Target, the B5 domain of the phenylalanine--tRNA ligase beta subunit from Cupriavidus pinatubonensis: PQRRPVSLRLARAERVLGIELSSAVVADVFQRLQLPFTRSQGADGEVFEVTPPSYRFDIEIEEDLIEEVARIYGFERIAA

Starting design, an 88-residue minibinder: MIEKAVDEFVKMDRKDLITAAVYYLARIVESGVNVEEKLKIFRSRLAELFKKAGGNPELREKLRILFKIYLRFAYGSYDSPEEVIRSF

Folding the sequences together gives this model.
């Protein structure tokens, strides 16, 4: 079974989390979580297109990906 | 104050925490007054509490849930507060 890709906009993730995130950091998170992805340049900067494995029903929308980034990056490292 | 509200939410059990936080954030968004600033204060308090939580699994789980609720309102990805509550 194939899942629809979920987009993560790098600039939006940075704004919502209040931190600076490089493309490399986000890519590393998705690689460590074994989430297949591609990268491209959109109107507002880099976009990750992530295809969650079928067993990751908890990943459906962009904010689900943002939460995964925050979790692996470390909630403690998010700006207070 | 927003920080005090967050401090009270983490004292609640899971079901009450979700309901209280969702309606609280909904009121902030619906007010239309300094919404972005208020949401940043909410997020910042969560981050502060994560730093203080150490390895406390119950507190960390509550903070993770609050952060997930925050994301729904920061993105505006919801039809109603009740829909957000049902997603948990």
């Amino acid at each position: 079974p194939q899942r629809r890709p979920v987009s993560l906009r790098l600039a939006r993730a940075e704004r919502v989390l209040g931190i600076e995130l490089s493309s490399a950091v986000v890519a590393d998170v998705f690689q460590r979580l074994q989430l297949p992805f591609t990268r491209s340049q959109g109107a507002d900067g880099e976009v990750f297109e992530v295809t969650p494995p079928s067993y990751r029903f908890d990943i459906e929308i962009e904010e689900d990906l943002i939460e995964e980034v925050a979790r692996i990056y470390g909630f403690e490292r998010i700006a207070a | 104050m927003i920080e005090k509200a967050v401090d009270e939410f983490v004292k609640m059990d899971r079901k009450d925490l979700i309901t209280a936080a969702v309606y609280y954030l909904a009121r902030i968004v619906e007010s239309g007054v300094n919404v972005e600033e208020k949401l940043k204060i909410f997020r910042s308090r969560l981050a502060e509490l994560f730093k203080k939580a150490g390895g406390n699994p119950e507190l960390r789980e509550k903070l993770r849930i609050l952060f997930k609720i925050y994301l729904r309102f920061a993105y505006g990805s919801y039809d109603s507060p009740e829909e957000v509550i049902r997603s948990f």

The target site combined a hydrophobic surface (V16, L17, I66, A70, F75, I78) with acidic residues (E62, E63, D64, E67, E76). The starting design, the first running best, met it mainly with helices 3 and 4. All structures and binding outcomes here were computed, not measured.

## Variant 1: F50N

With F50N, the design was expected to be a much weaker binder. In helix 3, F50 had rested against target F75 and E76. The variant could not be placed reliably on the target, plausibly because a small, polar asparagine could not replace that aromatic packing.

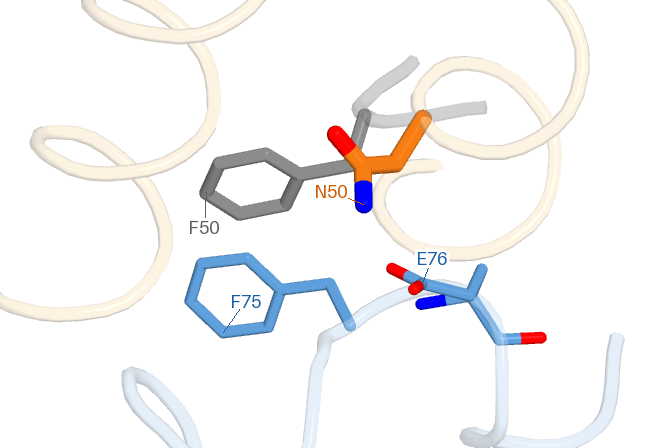
F50N beside target F75 and E76, with the old side chain gray, the new one orange and target residues blue. Dashes in these pictures mark polar contacts in a single prediction; only those that persist from model to model count as bonds in the text.

## Variant 2: E48K

E48K left predicted binding about the same and was not kept. In helix 3, the glutamate had only grazed target A80, whereas lysine packed against it. Neither formed a salt bridge, which may explain why reversing the charge mattered little.

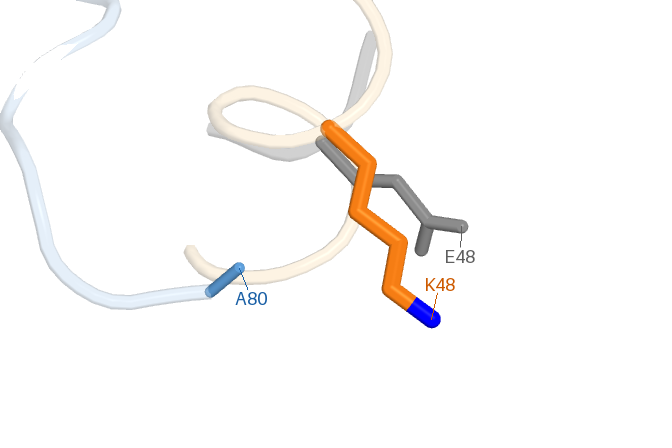
E48K beside target A80.

## Variant 3: V6I, Y75A

V6I with Y75A made no appreciable difference to expected binding, so the starting design remained the running best. Position 6, in helix 1, had no lasting target contact. In helix 4, Y75 had covered target R12, V16, E62, E63 and I66. Alanine still touched V16 and E63, and its backbone hydrogen-bonded to R12, perhaps offsetting the lost packing.

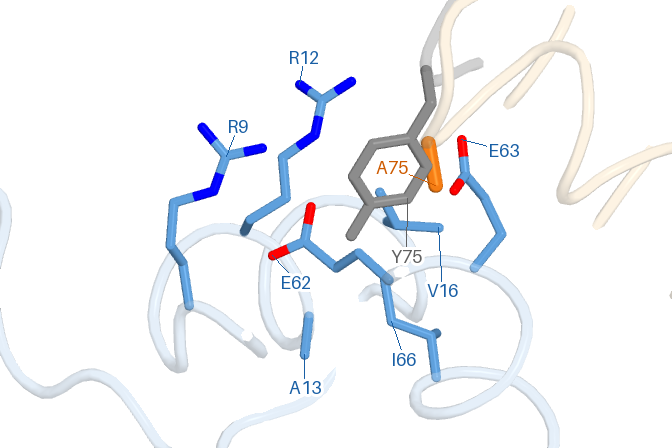
Y75A among target R12, V16, E62, E63 and I66.

## Variant 4: L71F

The L71F variant was expected to bind about as well as the running best and was set aside. In helix 4, leucine had contacted target E63, I66 and E67. Phenylalanine gave up E63 and reached target V16, L17 and F75, while binder F67 lost its contact with L17. The ring seemed to redistribute packing without improving it.

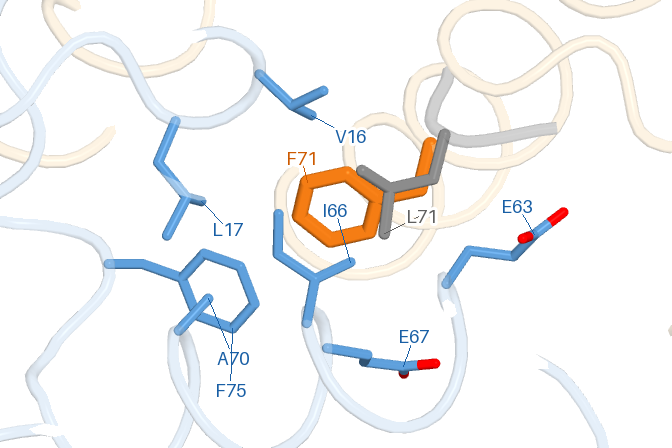
L71F among target V16, L17, E63, I66, E67 and F75.

## Variant 5: F67L, L71F, R72F

A much weaker binder was expected from F67L, L71F and R72F, all in helix 4. No dependable complex emerged. Binder F67 had lain against target L17, A70, F75 and I78, while R72 had only brushed target E63. Since L71F alone was tolerated, shrinking F67 was a plausible cause, though not an isolated one.

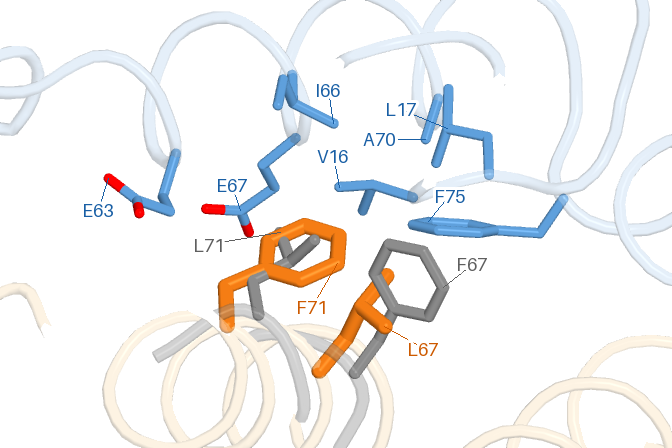
L71F and F67L near target L17, I66, A70 and F75.

## Variant 6: E48Q, R64Y, Y75R

Together, E48Q, R64Y and Y75R were expected to make a weaker binder, and its placement was uncertain. Binder E48 had been peripheral, but R64 in helix 4 had formed a salt bridge with target E67 and leaned on target F75. Losing that charge could have hurt, as could putting arginine at binder position 75, near target R12.

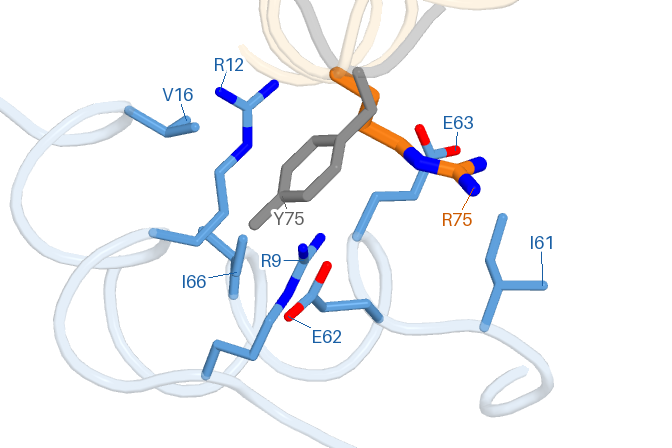
Y75R among target R12, V16, E62, E63 and I66.

## Variant 7: R43E, K68E

The charge reversals R43E and K68E gave a design expected to be a far weaker binder, with no reliable bound arrangement. In helix 3, R43 had hydrogen-bonded to the backbone of target V16 and touched L17. In helix 4, K68 had paired with target E67, which a glutamate would probably repel.

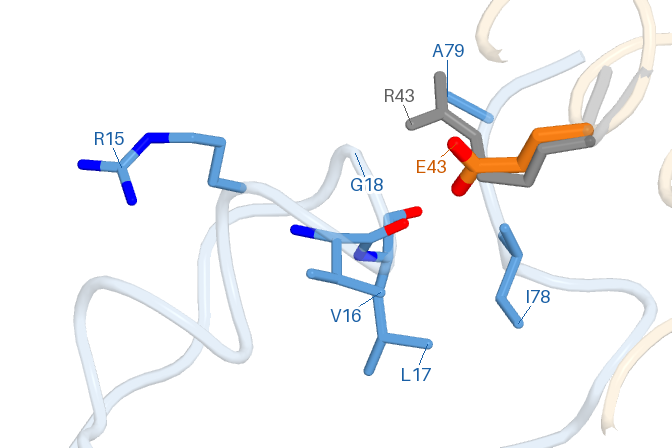
R43E, overlaid on the earlier design's pose, near target R15, V16 and L17.

## Variant 8: R43M, L71Y

Combining R43M with L71Y was expected to weaken binding greatly. The new contacts could not be established. Methionine lacked the groups with which R43 had hydrogen-bonded to the target backbone, and tyrosine may have brought a poorly accommodated hydroxyl near target I66.

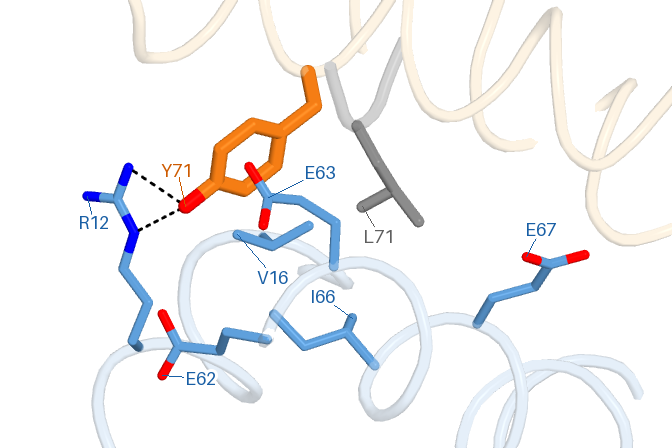
L71Y near target V16, E63, I66 and E67.

## Variant 9: A47V, F67Y, L71M

The design carrying A47V, F67Y and L71M was expected to be a much weaker binder, and it found no convincing position on the target. Binder A47, in helix 3, had sat against target I78, which binder F67 also touched. Extra bulk or a buried hydroxyl might have disturbed that fit, although an effect of L71M could not be excluded.

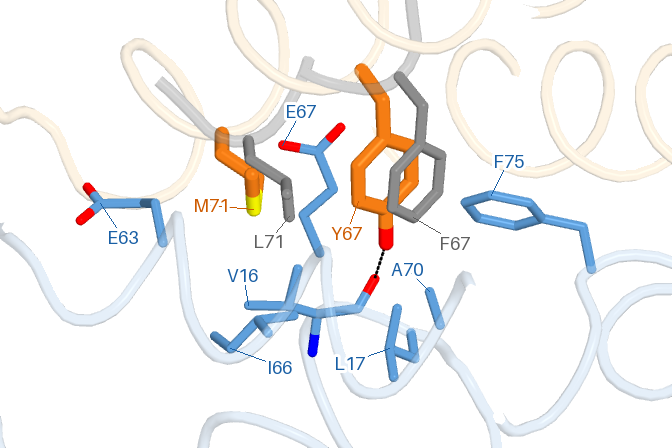
L71M and F67Y near target L17, I66, A70 and F75.

## Variant 10: Y75A, F88V

Y75A with F88V was expected to give a stronger binder, which became the running best. A75 touched target E63 and made a backbone hydrogen bond to target R12, while binder R72 gained a salt bridge with target D64. Loop position 88 had no steady target contact before or after. Because Y75A had been neutral alongside V6I, the gain could not be assigned to alanine alone, and the contacts did not reveal a role for valine.

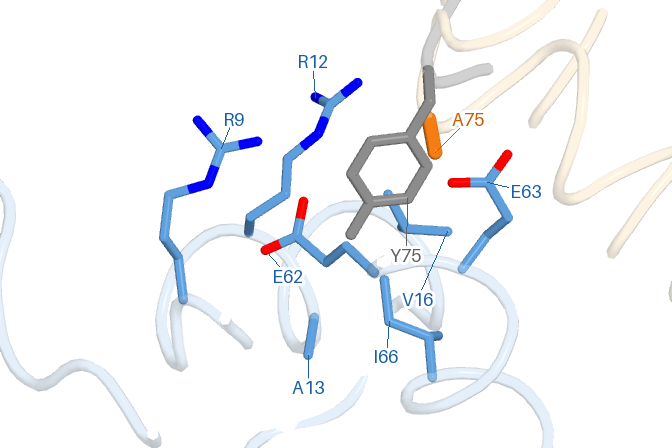
Y75A near target R12, V16 and E63.

## Variant 11: A75M

With the single substitution A75M, the design was expected to be a much stronger binder. Methionine extended beyond alanine's contact with target E63 to pack against R12, V16, E62 and I66, and binder L71 regained its contacts with target E63 and I66. The original tyrosine had reached the same residues, so the flexible, nonpolar chain probably fitted them better. This became the running best, retaining V88.

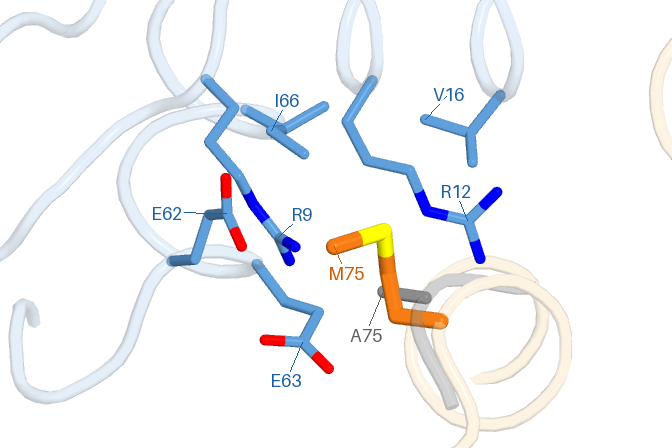
A75M among target R12, V16, E62, E63 and I66.

## Variant 12: R64N

R64N was expected to yield a weaker binder. Arginine had bridged to target E67 and packed against target F75, whereas the short, neutral asparagine scarcely reached either. A new salt bridge from binder R72 to target E63 apparently did not compensate.

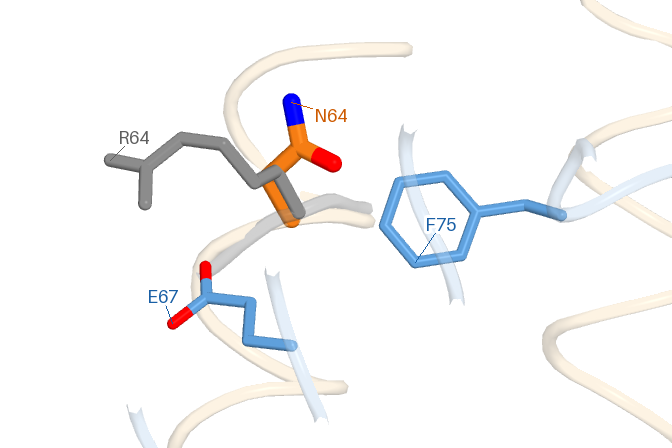
R64N beside target E67 and F75.

## Variant 13: R43L, K68D

A far weaker binder was expected when R43L accompanied K68D, and no trustworthy complex was obtained. In the running best, K68 had formed salt bridges with target D64 and E67, so aspartate probably replaced attraction with repulsion. Leucine also could not supply R43's hydrogen bond to target V16.

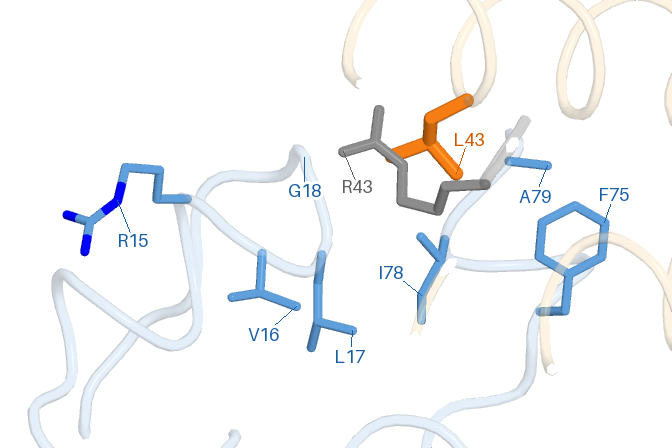
R43L near target V16, L17 and I78.

## Variant 14: R43L, L71N, R72N

R43L, L71N and R72N produced a design expected to be a much weaker binder, with its placement unresolved. Besides removing R43's hydrogen bond, the substitutions put a polar amide where L71 had packed against target E63, I66 and E67. Binder R72 had only skimmed target I61 and E63, so its loss perhaps mattered less.

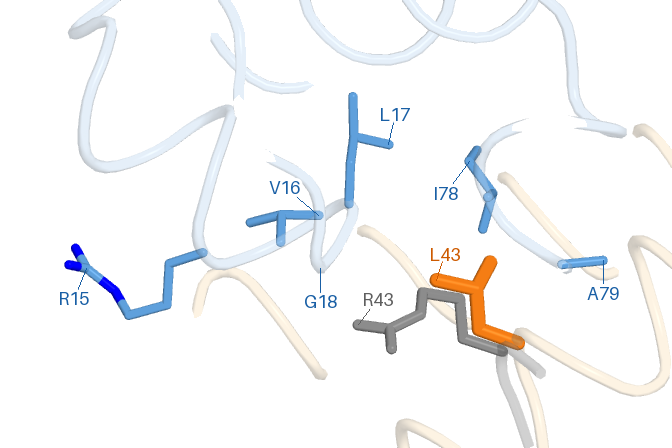
R43L beside target R15, V16, L17 and I78.

## Variant 15: K52E, R60Y, E61R

The combination of K52E, R60Y and E61R was expected to be a stronger binder and became the running best. In helix 4, position 60 exchanged a salt bridge with target E76 for packing against target F75. Binder R72 settled against target E63, while R64 came near the like-charged target R71. Binder positions 52 and 61 made no persistent target contact. Aromatic packing by Y60 was thus a plausible explanation, but was never tested alone.

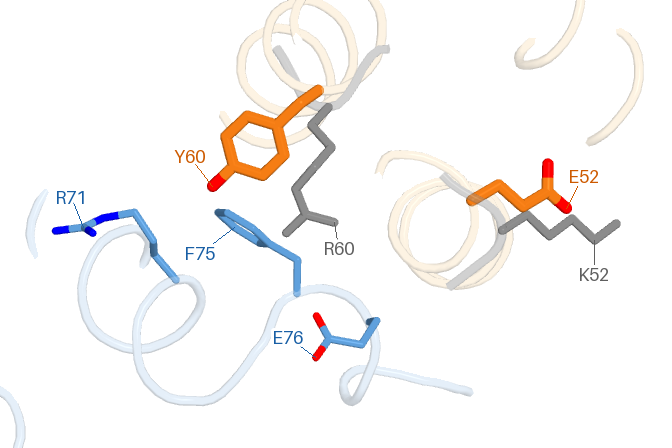
R60Y and K52E with target R71, F75 and E76.

## Variant 16: R64A

After R64A, a weaker binder was expected, and the running best stood. Alanine removed the positive charge near target R71 but hardly touched target E67 or F75. As with R64N, arginine's salt bridge and packing appeared valuable, here outweighing any repulsion.

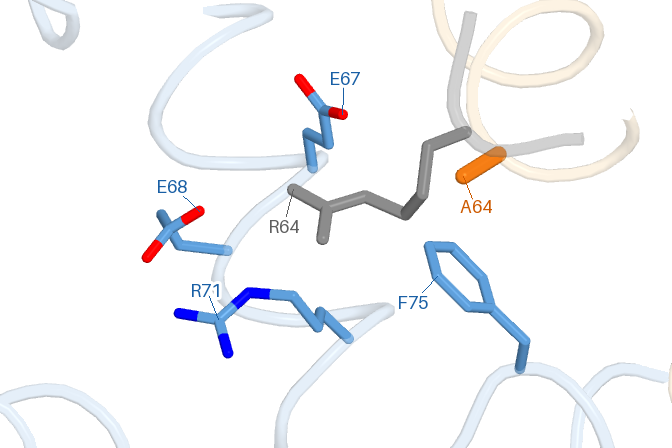
R64A near target E67, R71 and F75.

## The final design

The best design overall was variant 15, which carried K52E, R60Y, E61R, Y75M and F88V and was expected to be a much stronger binder than the start.

Final sequence: MIEKAVDEFVKMDRKDLITAAVYYLARIVESGVNVEEKLKIFRSRLAELFKEAGGNPELYRKLRILFKIYLRFAMGSYDSPEEVIRSV

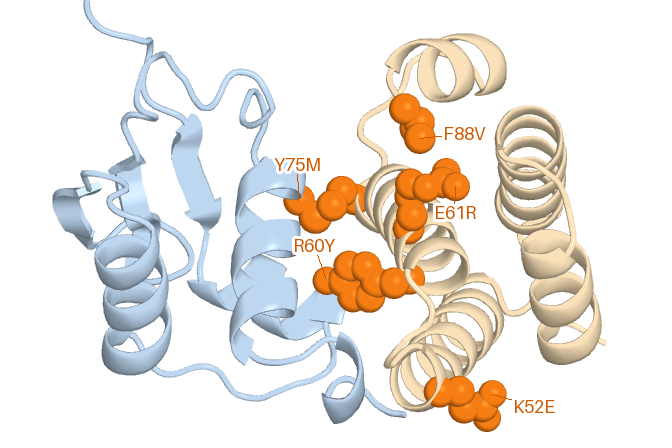
The final complex, with the target pale blue, the binder pale orange and side chains that differ from the start as orange spheres.

The predictions favored a nonpolar center, with binder A47, F50, F67 and L71 covering target L17, I66, A70, F75 and I78. Single substitutions supported methionine over alanine at binder position 75 and phenylalanine over asparagine at 50, while position 71 accepted leucine or phenylalanine. Tyrosine at 60 was favored only as part of a combination.

Around that center, the predictions favored long, basic binder side chains: R64 and K68 facing target E67, and R43 reaching the backbone of target V16. The evidence was direct for R64, whereas R43 and K68 were changed only in combinations. The changes to avoid were shortening R64 or putting a small polar residue at 50 and, less certainly, replacing R43, making position 68 acidic, or altering the size or polarity of F67.